Scientist: The target is a PadR family transcriptional regulator from Halobacteriales: MPDLTALQRDILFAVAGLDSPNGQEIRRELAETQGRNVLSGHIYITLGQLVDKGLITKRARDGRSNEYSLTDRGDRWLRDRLQWEDAYVSLKRVEGV

The starting antibody Fv is: VH: EVQLVESGGGLVQPGGSLRLSCAASGFTINDYRMHWVRQAPGKGLEWVAYINPDKGNTYYADSVKGRFTISADTSKNTAYLQMNSLRAEDTAVYYCARNRQRTPSRGSYFAYWGQGTLVTVSS VL: DIQMTQSPSSLSASVGDRVTITCRASQSIFLGVAWYQQKPGKAPKLLIYSASNLQSGVPSRFSGSRSGTDFTLTISSLQPEDFATYYCQQNWANKPITFGQGTKVEIK

Here is the predicted structure of the unmutated complex.
């Protein structure tokens, strides 16, 4: 499981959960759900890092913003991370409740 | 009030084509993922396709990929399912469903459904 | 693709009984499960989303839970209007959406 920064991780989750988001949609999602205000340039640098790591792909669309989607490696990273987290902290309505 | 009304079902021979419509009211379809879900007589639910009308992104179940095309006309607030090369196993009630959350959404959960339209594929 | 194996396929219960229906996902899907109720001749109705969140207008006797890849729908005290068929549905990232095979709940 490749080591990710907090921003790389959170962007990876946003790409997985949103329908082929562009960079501004991802930035808005982080602001709305985490209160985190990331500069546009930092979003695109971080997206580039995730593409270079093979965790997401980008796709140009008719001269519009690039859209991003999860690769099989990115999907595996998220599954491994969630399984690891589940060993320490379980969310609402956990086993035995 | 959110409403979805399917139409265009009927009897068709194998290899034929049919176009289903889902007329939406009470919301703007451009704001939500729109889905088709089918149910063969006496059988369970099977997801068929969805569209994000704002982006035009489409996704299909393997069982219909290459034969069915989902589309939307936002000016008519209507989604469509074009069904080509129909087979007996496509016989089902076809439901139109709207996603729970507006786009961009955090998943696909079918909060609103139409009443369905029956498609029968037989000789 | 992710398969949802639902059990039992049918059950009979009395009014007031506690009813439990289970779905097992073939892969980890975290909280990506919904539960639906369907009565004969009607469209399905969403009961639970994200494994445990109760949809607006659904009675509190319905609840959902997760243990790993096992998901459970519970009806704490079965009512006459609860006889129906119940379906689970998975939802994970960009994977195709799939449903369990259904559980028919019959009132004795």
């Amino acid at each position: 499981m490749p080591d990710l920064t907090a921003l790389q991780r959170d962007i990876l989750f946003a790409v997985a959960g949103l329908d082929s988001p562009n960079g501004q949609e991802i930035r808005r999602e982080l602001a709305e759900t985490q209160g985190r205000n990331v500069l546009s340039g930092h979003i695109y640098i971080t997206l580039g890092q995730l593409v270079d790591k093979g965790l997401i792909t980008k796709r140009a669309r008719d001269g519009r913003s690039n859209e991003y989607s999860l690769t099989d490696r990115g999907d595996r990273w998220l599954r491994d991370r969630l399984q690891w987290e589940d060993a320490y902290v379980s969310l609402k309505r956990v086993e035995g409740v | 009030e959110v409403q979805l009304v399917e139409s265009g079902g009927g009897l068709v021979q194998p290899g034929g084509s049919l176009r289903l419509s889902c007329a939406a009211s009470g919301f703007t379809i451009n704001d939500y993922r729109m889905h088709w879900v089918r149910q063969a007589p006496g059988k369970g639910l099977e997801w068929v396709a969805y569209i994000n009308p704002d982006k035009g992104n489409t996704y299909y179940a393997d069982s219909v990929k290459g034969r069915f095309t989902i589309s939307a006309d936002t000016s008519k607030n209507t989604a469509y399912l074009q069904m080509n090369s129909l087979r007996a196993e496509d016989t089902a009630v076809y439901y139109c469903a709207r996603n729970r959350q507006r786009t961009p959404s955090r998943g696909s959960y079918f909060a609103y459904w139409g009443q369905g339209t029956l498609v029968t594929v037989s000789s | 693709d992710i398969q949802m194996t639902q059990s039992p396929s049918s059950l009979s219960a009395s009014v007031g009984d506690r009813v439990t229906i289970t779905c097992r996902a073939s892969q980890s899907i975290f909280l990506g499960v919904a539960w639906y109720q369907q009565k004969p001749g009607k469209a399905p109705k969403l009961l639970i989303y994200s494994a445990s969140n109760l949809q607006s207008g659904v009675p509190s006797r319905f609840s959902g839970s997760r243990s790993g890849t096992d998901f459970t729908l519970t009806i704490s005290s079965l009512q006459p209007e609860d006889f129906a068929t119940y379906y689970c549905q998975q939802n994970w990232a960009n994977k195709p959406i799939t449903f369990g095979q259904g559980t028919k709940v019959e009132i004795k």

How does it sit?

Colleague: VH surrounds the target's Leu18–Ser20 loop and reaches acidic Glu25, Glu29 and Glu67. VL lies against the helix bearing Asp75, Arg79 and Leu82, extending to Leu91. The structures are models, so every effect on binding is a prediction too. Numbering is sequential along each chain, and residues without VH or VL belong to the target.

Scientist: What does VH Asn30Ser + VH Arg106Gly + VL Phe30Gly + VL Ile97Tyr do?

Colleague: Predicted binding is much weaker, with no reliable pose. Glycines can replace neither the VH Arg106 salt bridge to Glu29 nor the VL Phe30 packing against Leu82 and Leu91, which may explain it. The other two positions have no steady contact initially.

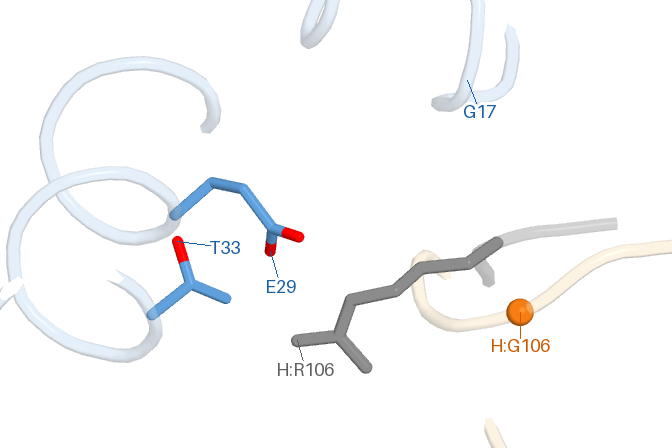
VH Arg106Gly near Glu29 and Thr33, overlaid on the earlier pose, with the old side chain gray, the new orange and target residues blue. The close-ups each come from a single predicted structure, whose polar contacts are dashed; the text counts only contacts that most of the models share.

Scientist: And VH Asn30Ser + VH Asn57Lys + VH Gly107Arg + VL Lys95Arg?

Colleague: This is expected to reduce affinity sharply, and placement is uncertain. VH Asn57 hydrogen-bonds to Arg61, which could repel a lysine, though any of the four mutations might contribute.

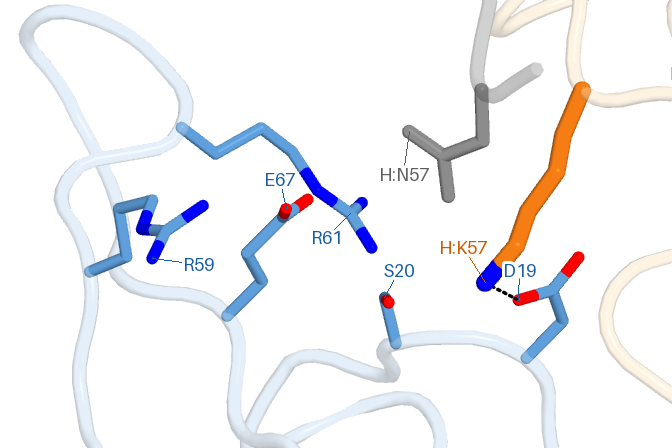
VH Asn57Lys near Arg59, Arg61 and Glu67.

Scientist: What about VH Asn57Thr + VH Arg106Pro?

Colleague: Predicted binding is reduced, without a dependable pose. Threonine may be too short to reach Arg61, while proline removes the charge facing Glu29 and constrains CDR-H3.

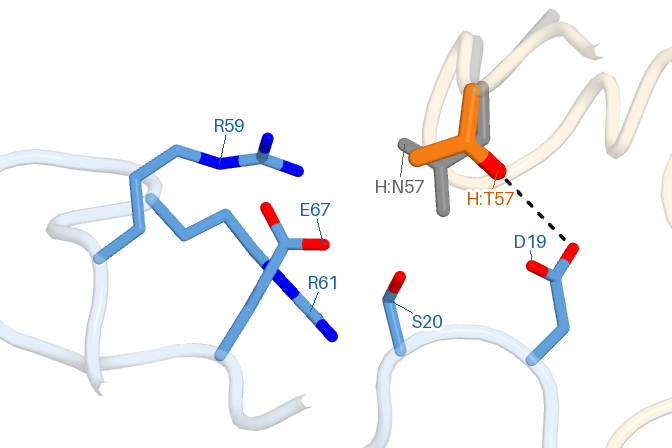
VH Asn57Thr near Ser20 and Arg61.

Scientist: How does VL Asn53Tyr + VL Lys95Ser fare?

Colleague: Predicted binding is weaker, and the model cannot settle the complex. VL Asn53 has no steady partner and VL Lys95 only grazes Asp72, Asp75 and Arg79, so contacts explain little. Positive charge near those aspartates may help.

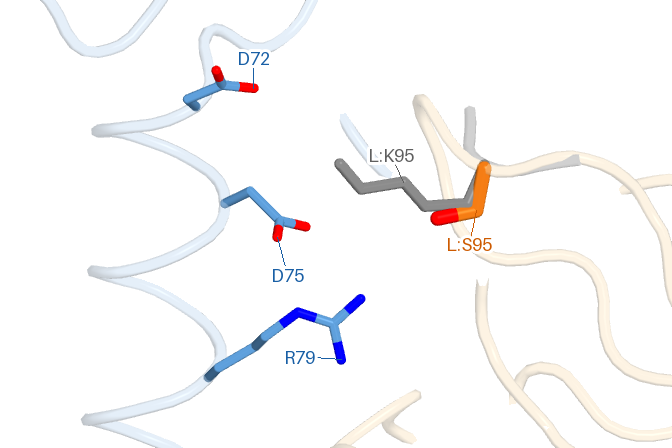
VL Lys95Ser near Asp72, Asp75 and Arg79.

Scientist: Suppose we make VH Arg33Tyr + VH Tyr50His?

Colleague: Predicted binding is greatly reduced, leaving the pose unresolved. VH Arg33 forms a salt bridge with Asp19, which VH Tyr50 brushes. Changing both may disturb the polar surroundings of that carboxylate.

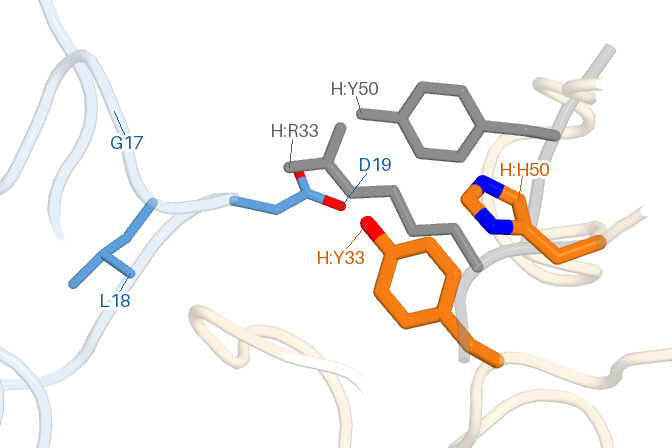
VH Arg33Tyr + VH Tyr50His beside Leu18 and Asp19.

Scientist: And VH Ser105Thr + VH Arg106Lys + VL Phe30Asn + VL Asn94Phe?

Colleague: The candidate is expected to reduce affinity greatly, and has no trustworthy placement. Lysine keeps the charge that pairs with Glu29, but polar asparagine seems a poor substitute for VL Phe30 against two leucines. The other two positions start with only faint contacts.

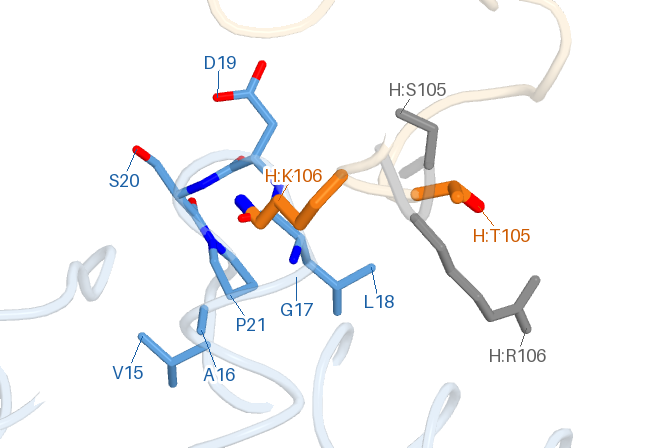
VH Ser105Thr + VH Arg106Lys near Gly17, Leu18 and Asp19, overlaid on the earlier pose.

Scientist: What happens with VH Pro104Phe + VL Gln27Leu?

Colleague: Predicted binding is weaker, with the docking unclear. VH Pro104 rests against Leu18, where phenylalanine may fit poorly, and leucine cannot make the VL Gln27 hydrogen bond to Arg79.

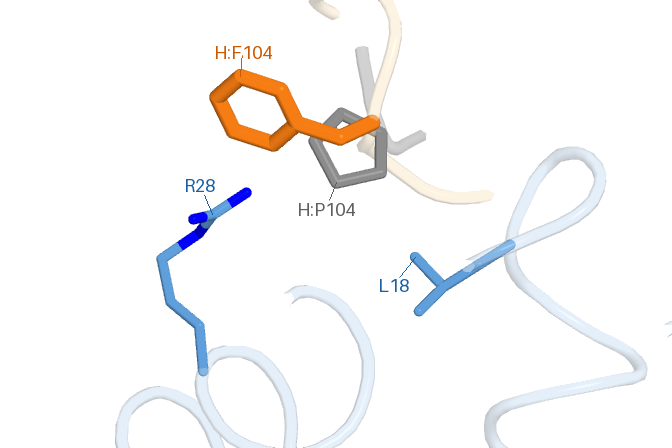
VH Pro104Phe near Leu18 and Arg28.

Scientist: What about VH Arg33Gln + VH Asn57Arg?

Colleague: Predicted binding is far weaker, and no convincing pose emerges. One mutation removes the charge paired with Asp19, and the other puts like charge near Arg61. This candidate cannot separate their effects.

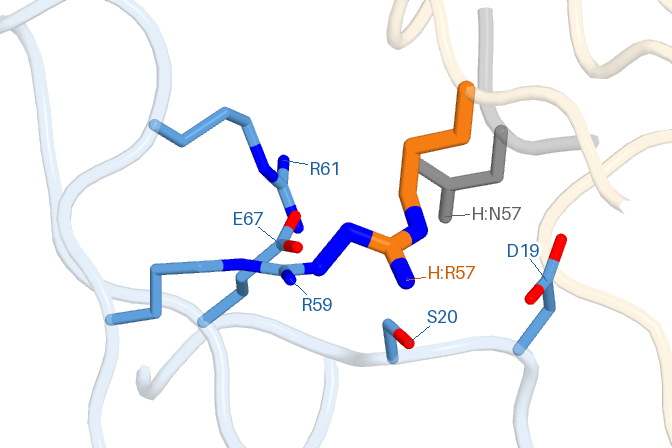
VH Asn57Arg near Arg59, Arg61 and Glu67.

Scientist: And VH Lys55Ser + VL Phe30Val?

Colleague: That is expected to reduce affinity substantially, with placement again in doubt. VH Lys55 bridges Glu25 and Glu67 and hydrogen-bonds to the Ser20 backbone, a job for which serine lacks the reach and charge. Valine also offers Leu82 and Leu91 less surface.

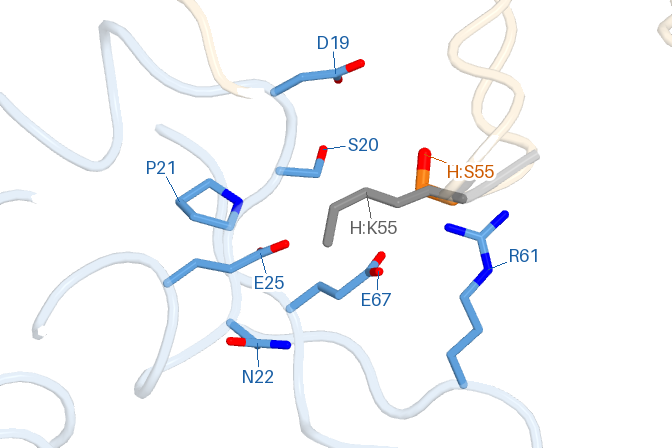
VH Lys55Ser near Ser20, Glu25 and Glu67, overlaid on the earlier pose.

Scientist: How about VH Ser105Arg + VL Val33Leu?

Colleague: Predicted binding is improved, making this the best design so far. Where serine only skims Gly17 and Leu18, VH Arg105 reaches Glu29, taking over the salt bridge from VH Arg106. That neighbor now lies against Leu18 and makes a backbone hydrogen bond with Gly17, as VH Pro104 does with Asp19.

This closer CDR-H3 fit plausibly outweighs losing the VH Asn57 bond to Arg61 and the VL Gln27 packing against Arg79. VL Leu33 has no steady contact, but both mutations carry forward.

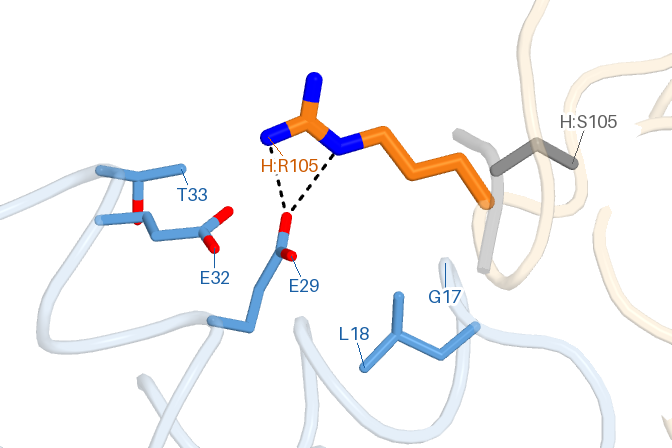
VH Ser105Arg near Leu18, Glu29 and Glu32.

Scientist: Building on that, what does VL Leu54Ile + VL Ala93Lys do?

Colleague: Predicted binding is reduced. Yet VL Lys93 gains a salt bridge to Asp75, VH Lys55 and VH Arg106 gain polar contacts with Asp19, and VL position 54 still has no steady partner. The contacts don't explain it, although lysine may be awkward where alanine borders nonpolar Ala16 and Leu70.

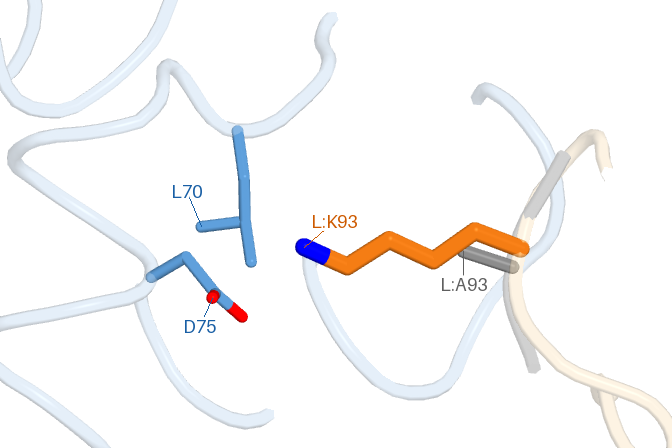
VL Ala93Lys near Leu70 and Asp75, with the previous binder overlaid on the new pose.

Scientist: And VH Arg105Lys + VL Trp92Tyr?

Colleague: Predicted binding is much weaker than for the best design so far. Lysine retains the Glu29 salt bridge. Tyrosine keeps the Asp75 hydrogen bond and Arg79 contact but stops packing against Asp75 and Leu82, and the VL Ser28 backbone loses its bond to Arg79. The smaller ring is the likelier cause.

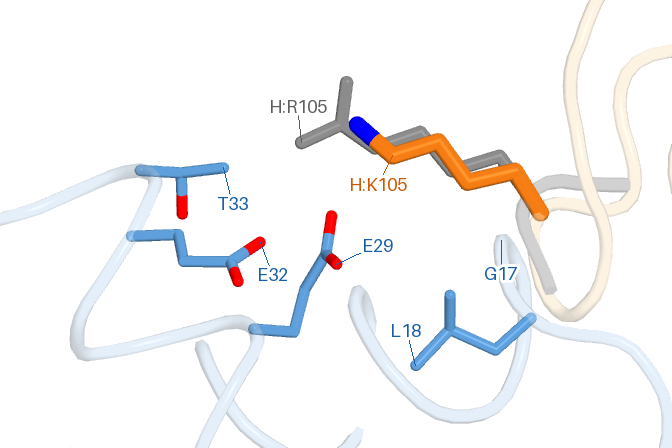
VH Arg105Lys near Glu29 and Glu32.

Scientist: What of VH Pro104Tyr + VL Lys95Asn?

Colleague: The pair is expected to reduce affinity. The backbone bond to Asp19 survives, but neither VH Tyr104 nor VH Arg106 nestles against Leu18, suggesting proline helps seat the loop. VL Asn95 also gives up lysine's light contacts with Asp72 and Asp75.

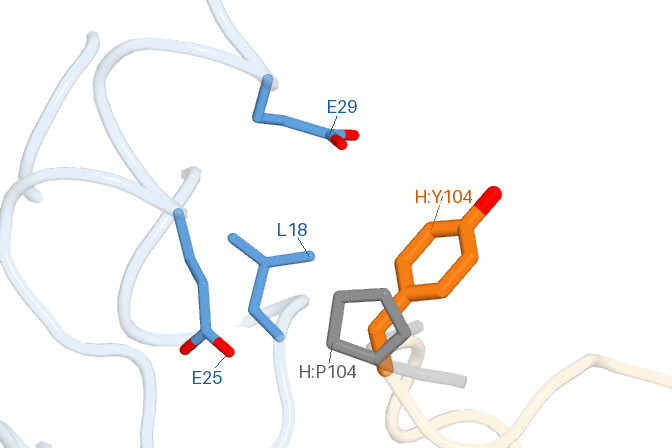
VH Pro104Tyr near Leu18, Glu25 and Glu29.

Scientist: And VH Arg105Pro + VL Leu54Val?

Colleague: Predicted binding is sharply reduced, with no credible pose. Proline cannot pair with Glu29 and may distort CDR-H3. VL Leu54 has no steady contact to lose.

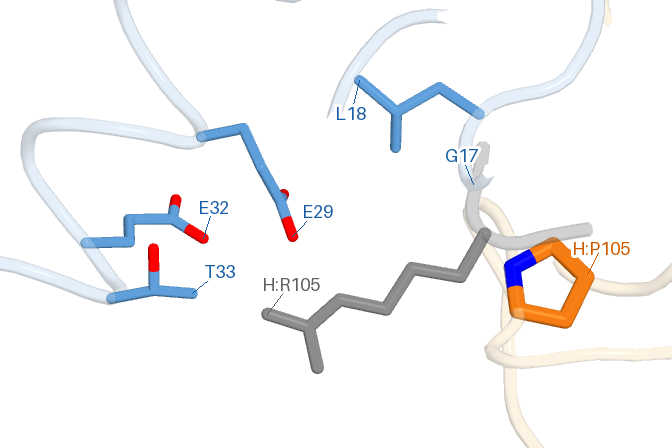
VH Arg105Pro near Glu29 and Glu32, overlaid on the earlier pose.

Scientist: What about VH Arg33Gln + VH Arg100Pro + VL Ala93Val + VL Lys95Arg?

Colleague: These are expected to enhance affinity, and all four enter the best design so far. VL Val93 fits against Ala16, which alanine only grazes. VL Arg95 forms a salt bridge with Asp75, despite nearby Arg79. VH Gln33 hydrogen-bonds to Asp19 in place of the salt bridge, joined by VH Tyr50. VL Trp92 gains packing with Leu78 and VL Leu31 with Leu91, while VH Pro100 has no steady contact.

No single mutation can take the credit. VH Arg33Gln and VL Lys95Arg each appear in an earlier candidate with much weaker predicted binding, so context evidently matters.

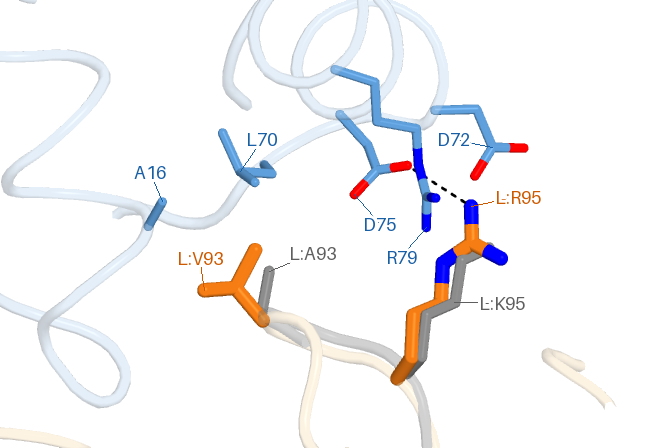
VL Ala93Val + VL Lys95Arg near Ala16, Asp75 and Arg79.

Scientist: From there, how does VH Arg105Lys + VL Trp92Gln do?

Colleague: Predicted binding is far weaker, and the arrangement is uncertain. VH Arg105 by now touches Leu18 and bridges both Glu29 and Glu32, which lysine may struggle to match. Glutamine lacks the broad ring covering Asp75, Leu78, Arg79 and Leu82. Both candidates replacing VL Trp92 also carry VH Arg105Lys, so the effects stay entangled.

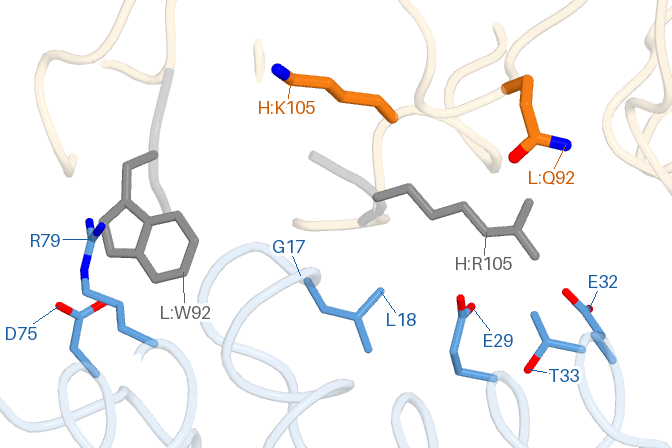
VH Arg105Lys + VL Trp92Gln with Glu29, Glu32, Asp75 and Arg79.

Scientist: And VH Ala111Asp + VL Phe30Leu + VL Val93Ala + VL Asn94Ala?

Colleague: Predicted binding is greatly reduced, without a reliable pose. The VL mutations shrink side chains facing Leu82, Leu91, Ala16 and Leu70, probably thinning the nonpolar contact. VH Ala111 has no steady target partner, so any effect of aspartate may be indirect.

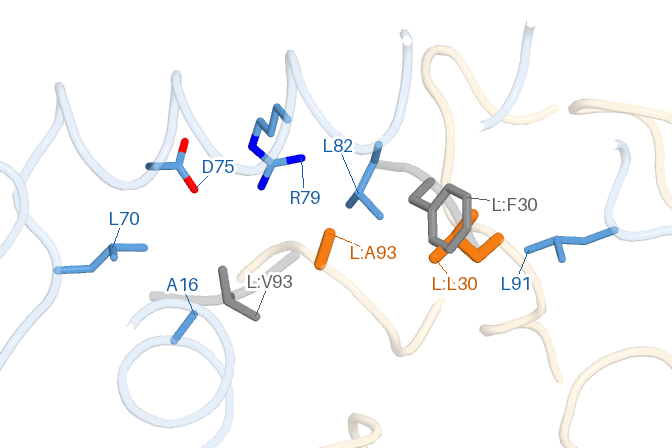
VL Phe30Leu + VL Val93Ala with Ala16, Leu82 and Leu91.

Scientist: What does VH Asn99Pro + VL Gly32Gln give?

Colleague: Predicted binding is stronger, and both mutations are kept. Neither position has a steady target contact before or after. Elsewhere, VL Asn94 settles against Asp75, while VH Lys55 packing and a VH Asn57 hydrogen bond to Asp19 disappear. Contacts offer little explanation, though adding proline and replacing glycine might steady the loops.

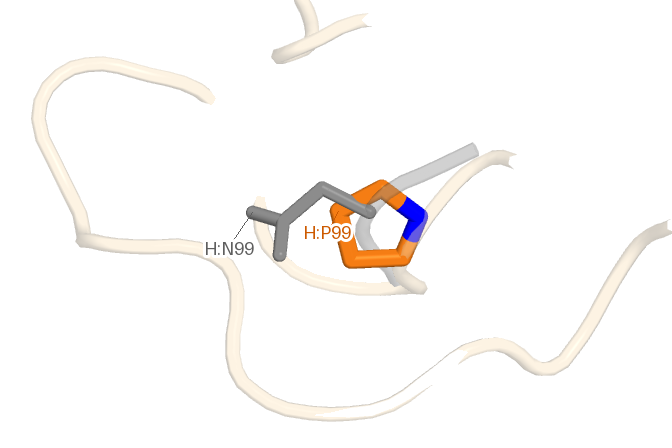
VH Asn99Pro, with no target residue close enough to draw.

Scientist: Which design comes out best overall?

Colleague: That one, with a confidently modeled interface and much stronger predicted binding than the start. It carries VH Arg33Gln + VH Asn99Pro + VH Arg100Pro + VH Ser105Arg + VL Gly32Gln + VL Val33Leu + VL Ala93Val + VL Lys95Arg.

Its sequence is: VH: EVQLVESGGGLVQPGGSLRLSCAASGFTINDYQMHWVRQAPGKGLEWVAYINPDKGNTYYADSVKGRFTISADTSKNTAYLQMNSLRAEDTAVYYCARPPQRTPRRGSYFAYWGQGTLVTVSS VL: DIQMTQSPSSLSASVGDRVTITCRASQSIFLQLAWYQQKPGKAPKLLIYSASNLQSGVPSRFSGSRSGTDFTLTISSLQPEDFATYYCQQNWVNRPITFGQGTKVEIK

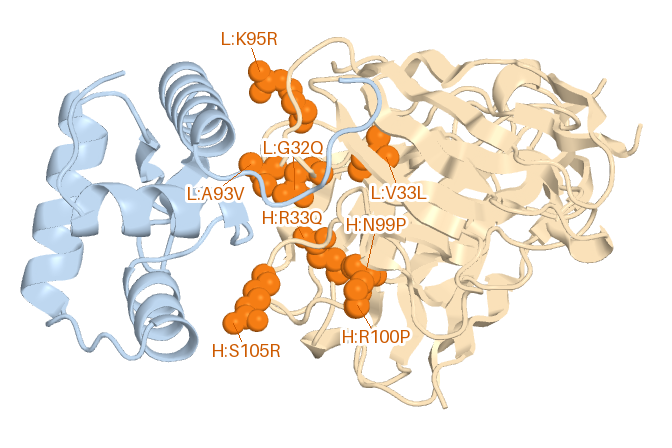
The whole final complex, with the target pale blue, the binder pale orange and side chains differing from the start as orange spheres.

Scientist: So what does this target want from a binder?

Colleague: The predictions favor hydrogen-bond donors around Asp19, supplied by VH Gln33, VH Tyr50 and VH Asn52. They favor long, positive side chains at the glutamates: VH Lys55 for Glu25 and Glu67, and VH Arg105 for Glu29 and Glu32. VH Pro104 sits against Leu18 and, with VH Arg106, bonds to the target's backbone.

On the other side, they favor large aromatics against Leu82, namely VL Phe30 and VL Trp92, compact nonpolar VL Val93 against Ala16, and VL Arg95 beside Asp75.

They argue against shrinking those aromatics, putting large rings at VH position 104, placing lysine at VL position 93, or replacing neutral VH Asn57 with positive charge near Arg61. Every candidate combines mutations, so each preference is an inference, and an added salt bridge does not guarantee stronger predicted binding.